Client: The target is the C-type cytochrome biogenesis protein CcmI from Acidobacteriota.

Target sequence: MIAGLILAIAAFVYTFWPENSFASQRQKTRLDYLLERKEQLYENLRDLNFEYRAGKYPEEDYAAQRAVLESEAAQLLSEIDYLQQA

Starting minibinder: EEIIIILRGILRRHDEEVERVEESKGENGKEKLISILDPLEDLEEFLIIMLEDAEEEPGEGDEEEIEELEELLEEVEELIEKIRKIIIKLEEE

Structure prediction before any mutation:
């Protein structure tokens, strides 16, 4: 019961907290979204590195996942750079 | 390889922007320089993360890529420092 309440509160906060879309401008909303996603990708990369160092990841899975996350992060940085020039 | 090309392009574009701001010497220069710091710090953080990955998974042929990443990181840090020095001088006026 208590664990279910905590999960419900976390899901509610997660859903409500990032959703402030009614007052947002399209270009600023796009850039804010990309910046938030960038932070998520960086955290995912750091977590992946930590788990690999802790021995939780097979080397093949780590290399594949790292390549995907690094490629997505680089493309995201390029898109953020493009939007910030405007 | 492809990632490094993308990152060098981003760094070069920002470096050119800083040079343009220095040449203009307008009041908008301070605000523009401040806006450039955030993406440069994001680039620095990404380079640090990539270097951590390369150090944890050494392999044949990776040494040259590591050197390029280290060069990029140094260049980014130098540009950040240059921008901060310019901003400080602008605030003194």
């Amino acid at each position: 019961m208590i664990a279910g309440l905590i999960l419900a509160i976390a899901a509610f906060v997660y859903t409500f907290w990032p959703e402030n879309s009614f007052a947002s401008q399209r270009q600023k909303t796009r850039l804010d979204y990309l910046l938030e996603r960038k932070e998520q990708l960086y955290e995912n990369l750091r977590d992946l590195n930590f788990e690999y160092r802790a021995g939780k990841y097979p080397e093949e899975d780590y290399a594949a996942q790292r390549a995907v996350l690094e490629s997505e992060a680089a493309q995201l940085l390029s898109e953020i750079d493009y939007l910030q020039q405007a | 390889e492809e990632i490094i090309i993308i990152l060098r392009g981003i760094l070069r574009r920002h470096d050119e922007e800083v040079e343009r701001v220095e040449e203009s010497k307008g009041e908008n220069g301070k605000e523009k320089l401040i806006s450039i710091l955030d993406p440069l710090e994001d680039l620095e953080e990404f380079l640090i993360i990539m270097l951590e990955d390369a150090e944890e998974e050494p392999g044949e042929g990776d040494e040259e890529e590591i050197e390029e990443l280290e060069e990029l990181l140094e260049e980014v840090e130098e540009l950040i420092e240059k921008i901060r020095k310019i901003i400080i001088k602008l605030e003194e006026e």

Consultant: Every structure and binding outcome here is computed, with nothing measured in an assay.

Client: Are the binder edits Gly9Arg, His14Arg, Leu43Ile and Ala54Arg predicted to strengthen or weaken the complex?

Consultant: To strengthen it, so this design becomes the template for further edits. In helix 1, His14 hydrogen-bonds to target Asp81, whereas Arg14 forms a salt bridge there and also bonds to target Gln84. In helix 2, Arg54 adds a salt bridge to target Glu70, despite nearing target Arg66. Arg9 and Ile43 only graze the target. Pairing with its acids probably helps, though no edit is isolated.

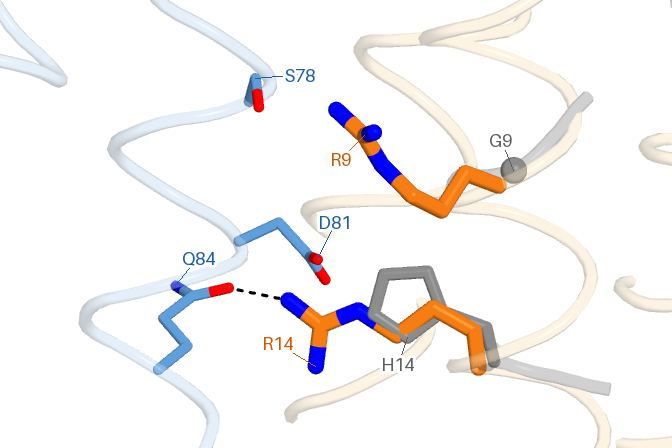
His14Arg and Gly9Arg, old side chains gray and new orange, with target Ser78, Asp81 and Gln84 in blue. Each close-up shows one of several predicted models, with close polar atoms joined by dashes; the text goes by what most predictions agree on, which may be fewer bonds.

Client: Assume Ile3Ala and Pro39Leu are introduced. Is binding predicted to drop?

Consultant: No, it's predicted to stay about level, and the template stands. Ala3 gives up most of isoleucine's packing against target Glu70, Ser71 and Ala74, while Leu39 gains target Ile80 and Asp81. The effects may cancel.

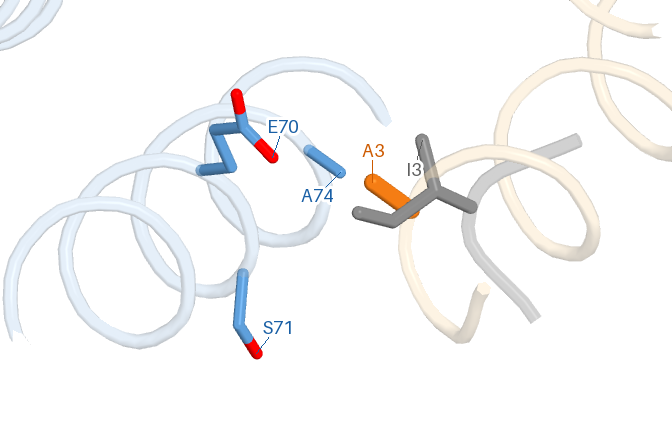
Ile3Ala with target Glu70, Ser71 and Ala74.

Client: With Pro39Lys, Phe46Tyr, Ile49Val and Glu57Ala, would the modelled binder lose grip?

Consultant: Yes, its predicted grip loosens greatly, leaving no reliable bound structure. The template's Phe46 nestles among target Tyr42, Leu45, Glu70, Ala73, Ala74 and Leu77, with Ile49 alongside. Adding a hydroxyl and shortening the neighbour may disturb this largely nonpolar patch, but any of the edits could contribute.

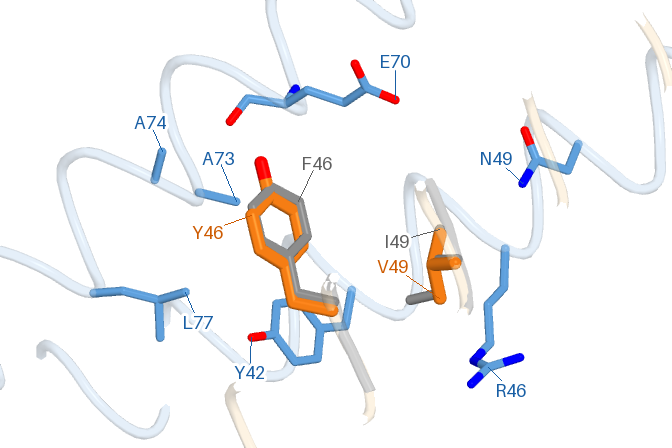
Phe46Tyr and Ile49Val laid onto the earlier pose, with target Tyr42, Arg46 and Leu77.

Client: Explain whether Phe46Leu alone gains or loses predicted affinity against the template.

Consultant: Neither; predicted affinity is roughly conserved, and Phe46 stays. Leucine reaches only target Tyr42 and Ala73, suggesting that a smaller hydrophobic side chain can stand in for the ring.

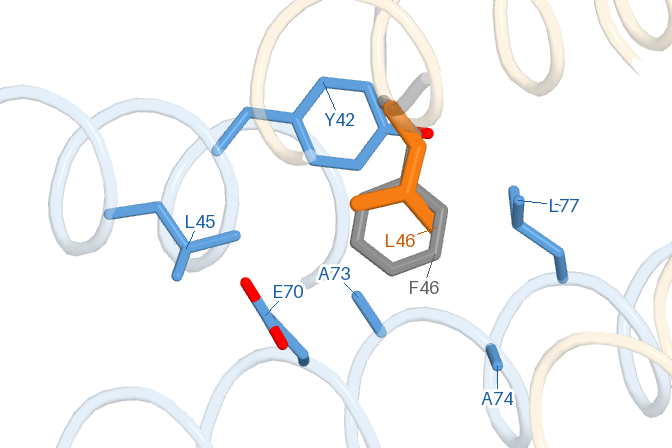
Phe46Leu with target Tyr42, Leu45, Ala73 and Leu77.

Client: Do Arg13Asn, Arg14Glu, Asp42Tyr and Glu45Asp weaken or strengthen computed binding?

Consultant: They weaken it sharply, and the prediction cannot place the binder. In the template, both arginines pair with target Asp81, while Asp42 and Glu45 pair with target Lys38 and Arg46. Putting an acid opposite Asp81 is one plausible cause.

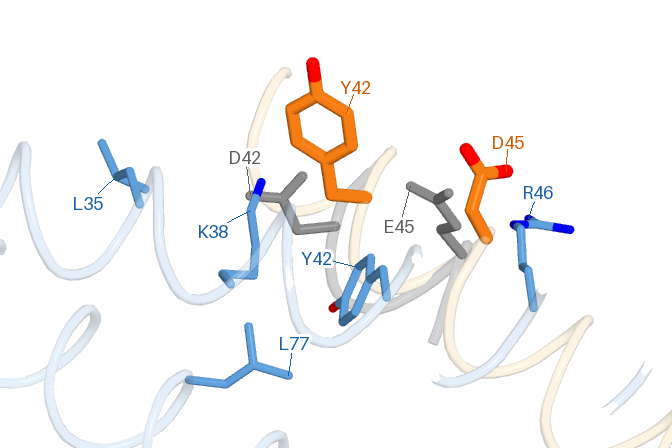
Asp42Tyr and Glu45Asp laid onto the earlier pose, with target Lys38, Tyr42 and Arg46.

Client: Do Ile3Phe and Phe46Arg strengthen or weaken the modelled complex?

Consultant: They're predicted to weaken it severely, with no dependable arrangement. Arg46 would bring charge into the nonpolar patch that phenylalanine fills, which is probably costly. Extra bulk at binder position 3 could also matter.

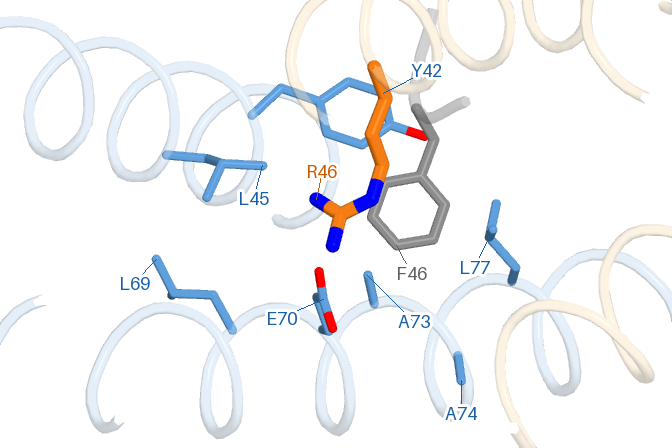
Phe46Arg with target Tyr42, Leu45, Glu70 and Leu77.

Client: Assume Phe46Ala and Arg54Lys are introduced. Is binding predicted to drop?

Consultant: Yes, it's predicted to drop steeply, and the new contacts are uncertain. Lys54 keeps the charge that pairs with target Glu70, so suspicion falls on Ala46, probably too small to cover the patch.

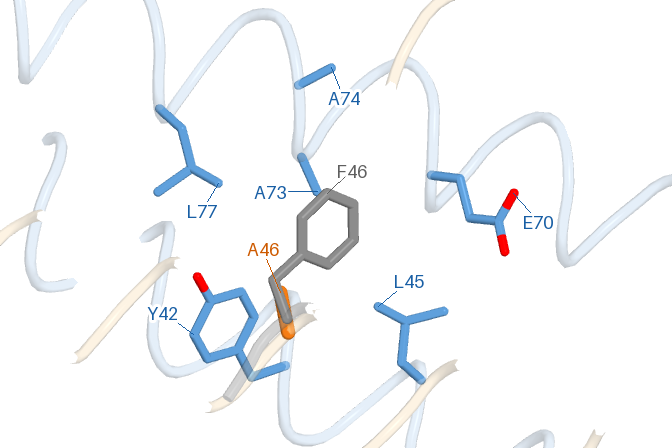
Phe46Ala with target Tyr42, Leu45, Ala73 and Leu77.

Client: Would a design with Arg13Gln, Arg14Phe, Glu45Gln and Phe46His be expected to lose grip?

Consultant: Yes, its expected grip is far looser, without a settled position. The edits remove the charges pairing with target Asp81 and Arg46 and put a polar ring in the nonpolar patch. Their costs can't be separated.

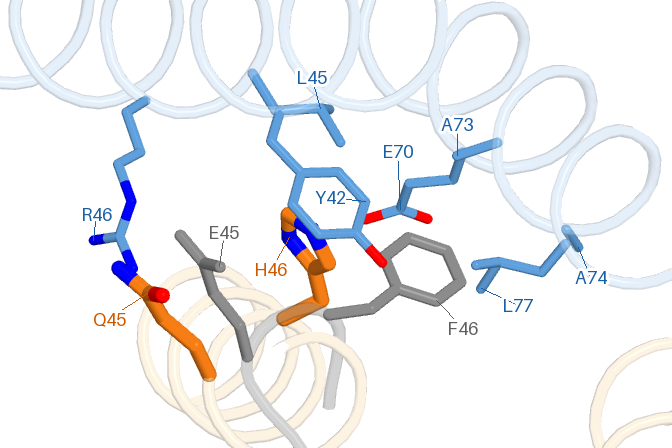
Phe46His and Glu45Gln laid onto the earlier pose, with target Tyr42, Arg46 and Leu77.

Client: Explain whether Glu45Tyr with Ile49Asp gains or loses predicted affinity.

Consultant: It loses much of its predicted affinity, and no convincing complex emerges. Tyr45 cannot keep the salt bridge to target Arg46, and Asp49 puts charge where isoleucine lies against target Tyr42, Leu45 and Arg46. Either could hurt.

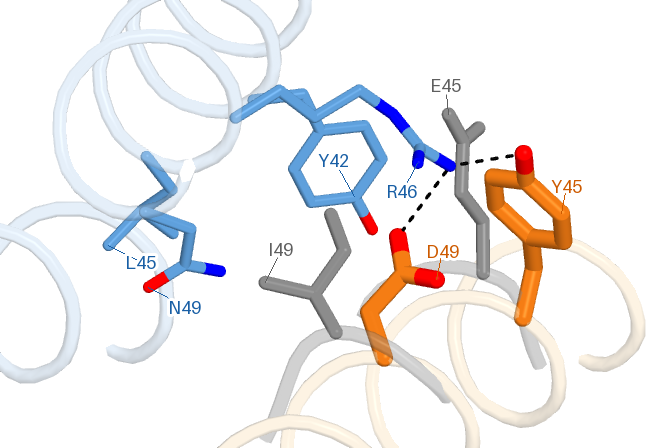
Ile49Asp and Glu45Tyr with target Tyr42, Leu45, Arg46 and Asn49.

Client: Do Arg14Glu and Glu57Asp weaken or strengthen modelled binding?

Consultant: They weaken it greatly in the model, leaving the placement uncertain. Glu14 probably repels target Asp81, which arginine attracts. The shorter Asp57 might also lose the hydrogen bond to target Tyr52.

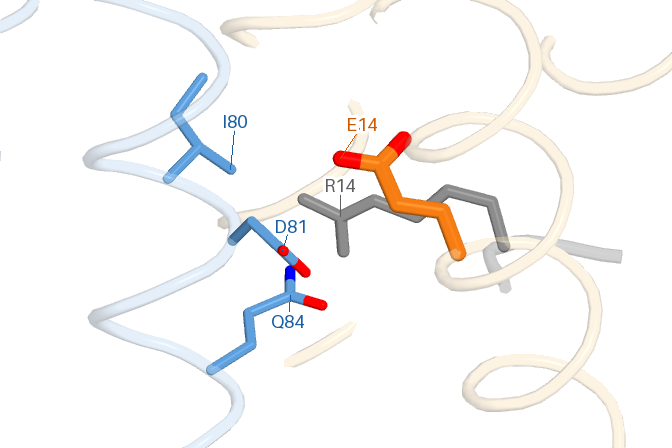
Arg14Glu with target Ile80, Asp81 and Gln84.

Client: Do Glu2Pro and Asp42His strengthen or weaken the predicted complex?

Consultant: They're predicted to strengthen it, and both enter the template. His42 gives up aspartate's salt bridge to target Lys38 but still rests against it, keeps a backbone hydrogen bond with target Tyr42, and reaches target Leu35. That packing may explain the gain, although Pro2, without lasting target contact, could act indirectly.

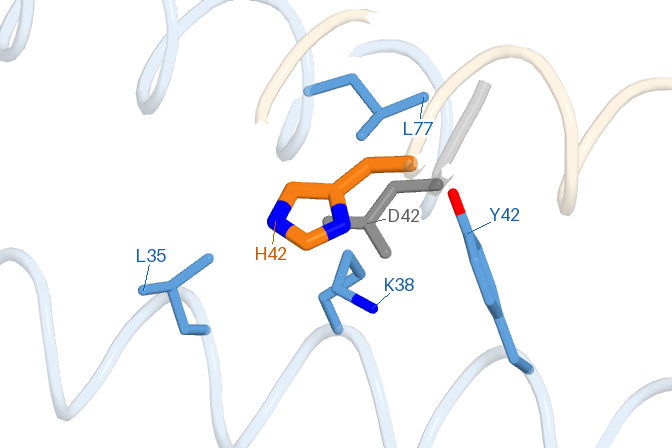
Asp42His with target Leu35, Lys38, Tyr42 and Leu77.

Client: Assume Glu45Lys and Phe46Ile are introduced. Is binding predicted to drop?

Consultant: Yes, it's predicted to fall a long way, with no trustworthy structure. Lys45 would face target Arg46 with a like charge, replacing a salt bridge. Since leucine is tolerated at binder position 46, the reversal seems the likelier cause.

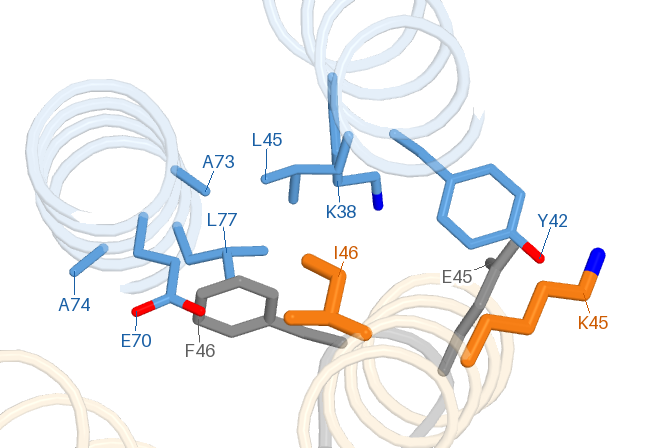
Phe46Ile and Glu45Lys with target Lys38, Tyr42, Leu45 and Leu77.

Client: If the Ile6Glu design were made, would it lose predicted grip?

Consultant: No, its predicted grip is about the same, so the template stands. Glu6 trades packing against target Ala74 for a hydrogen bond to target Ser78, while binder Ile10 loses contact with target Leu77. The exchange looks even.

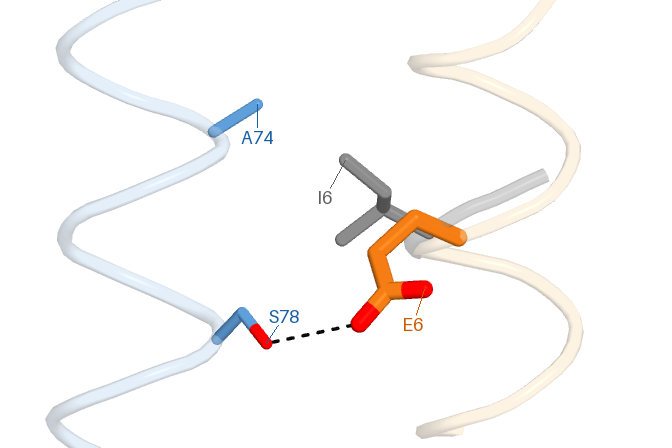
Ile6Glu with target Ala74 and Ser78.

Client: Explain whether Phe46Arg with Glu56Ser gains or loses computed affinity.

Consultant: It loses computed affinity heavily and finds no clear fit. Arg46 again brings charge to the nonpolar patch, the probable problem, while Ser56 cannot keep glutamate's salt bridge to target Arg53.

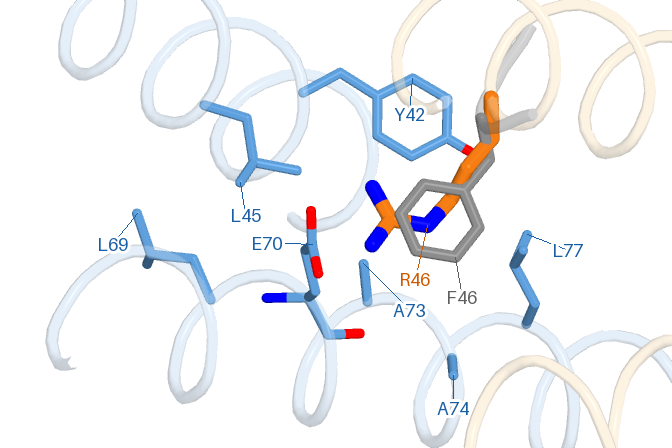
Phe46Arg laid onto the earlier pose, with target Tyr42, Leu45, Glu70 and Leu77.

Client: Do Pro39Leu and Glu60Pro weaken or strengthen predicted binding?

Consultant: They strengthen it in the prediction, and both join the template. Pro39 touches target Gln84, whereas Leu39 lies against target Ile80 and Asp81, and binder Ile43 now meets target Leu77. Better packing may help, but Pro39Leu brings no net gain alongside Ile3Ala, and Pro60 could contribute by stiffening the loop despite lacking a stable target contact.

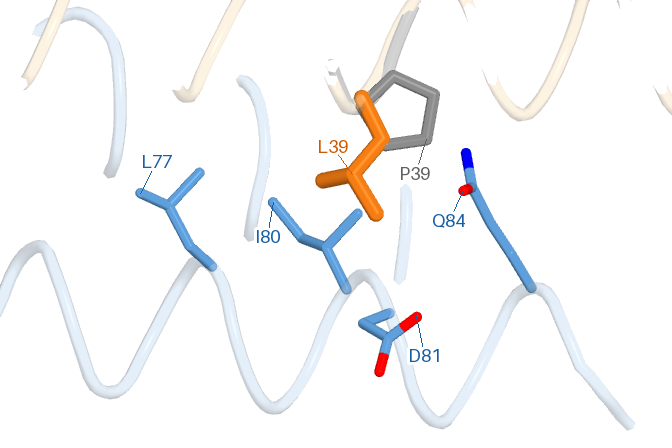
Pro39Leu with target Leu77, Ile80, Asp81 and Gln84.

Client: Do Arg13Asn, Leu39Val, Phe46Ile and Glu56Gln strengthen or weaken the modelled complex?

Consultant: Neither, by the prediction, so none is kept. Asn13 loses the salt bridge to target Asp81, Val39 touches target Asp81 and Gln84, Ile46 retains only target Tyr42, and Gln56 swaps a salt bridge to target Arg53 for a hydrogen bond. This template apparently copes without Arg13 or the ring.

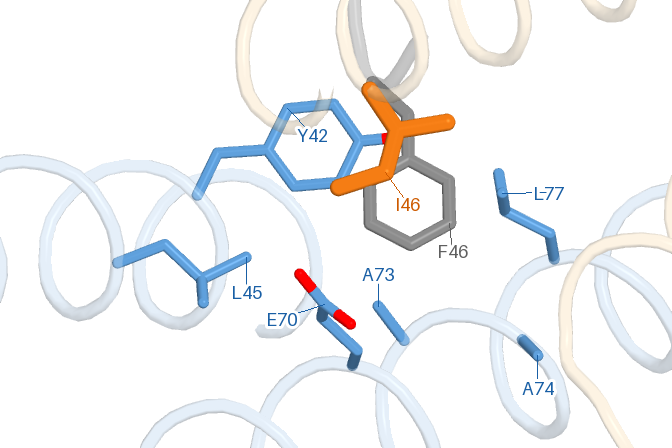
Phe46Ile with target Tyr42, Leu45, Ala73 and Leu77.

Client: Assume Ile6Glu is introduced on this newer template. Is binding predicted to drop?

Consultant: No, it's again predicted to stay about level, and Ile6 remains. The hydrogen bond to target Ser78 seems to offset lost packing around target Ala74 and Leu77.

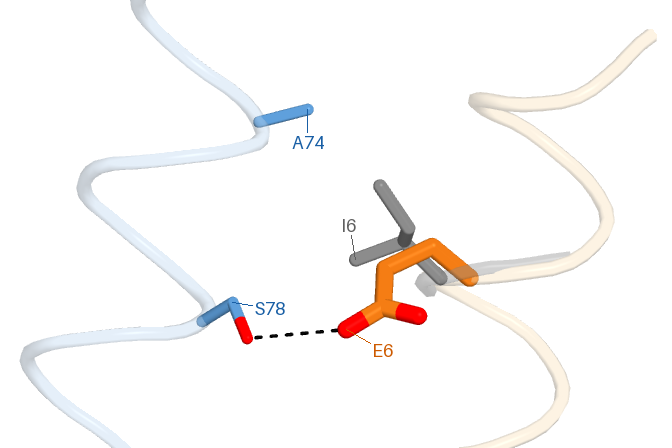
Ile6Glu beside target Ala74 and Ser78.

Client: With Ile10Thr and Arg13His, would the modelled binder lose grip?

Consultant: Yes, its modelled grip loosens. Ile10 covers target Leu77, Ser78 and Asp81, but the smaller, polar Thr10 reaches only Asp81. His13 loses its salt bridge, and binder Asp53 loses bonds to target Tyr62 and Arg66. Because an earlier design tolerates losing Arg13, Thr10 is the stronger suspect.

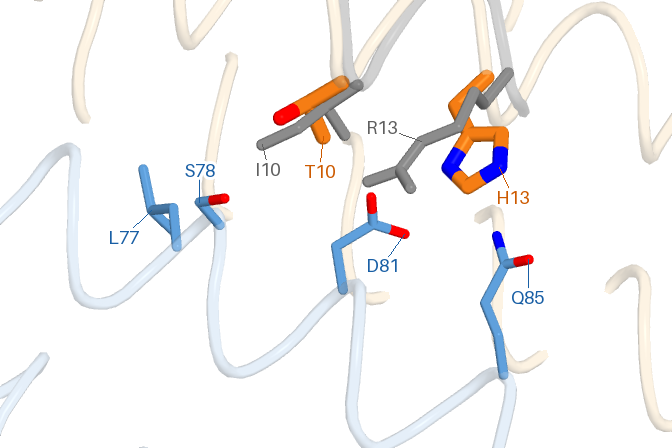
Ile10Thr and Arg13His with target Leu77, Ser78, Asp81 and Gln85.

Client: Explain whether Glu57Ile gains or loses predicted affinity against the template.

Consultant: It gains predicted affinity and is kept. This loop residue leaves a salt bridge with target Arg53 to lie against target Tyr52 and Tyr62. Covering aromatic rings is probably worth more than an exposed charge pair.

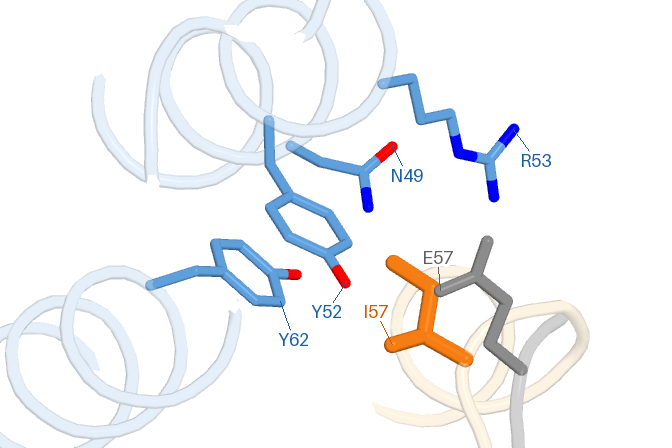
Glu57Ile with target Asn49, Tyr52, Arg53 and Tyr62.

Client: Which design is best overall?

Consultant: That last one, predicted to bind far better than the start, with a confidently modelled interface. It carries Glu2Pro, Gly9Arg, His14Arg, Pro39Leu, Asp42His, Leu43Ile, Ala54Arg, Glu57Ile and Glu60Pro.

Final sequence: EPIIIILRRILRRRDEEVERVEESKGENGKEKLISILDLLEHIEEFLIIMLEDREEIPGPGDEEEIEELEELLEEVEELIEKIRKIIIKLEEE

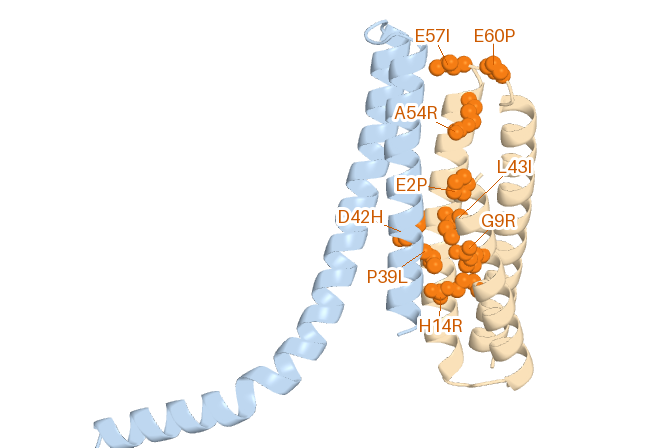
The final complex, target pale blue and binder pale orange, with side chains changed from the start as orange spheres.

Client: What does this target want from a binder?

Consultant: The predictions favor a hydrophobic centre: phenylalanine or another sizeable nonpolar residue at binder position 46, with isoleucines at 10 and 49, covering target Tyr42, Leu45 and Leu77. They also favor isoleucine at 57 against target Tyr52 and Tyr62, the only gain traced to a single edit.

Around that centre they favor complementary charges, with binder Arg14, Glu45 and Arg54 facing target Asp81, Arg46 and Glu70 respectively, plus packing from binder Leu39 and His42. They disfavor designs with charge reversals at binder positions 14 or 45, polar or tiny residues at 46, an acid at 49 or threonine at 10, though these lessons rest on combined edits.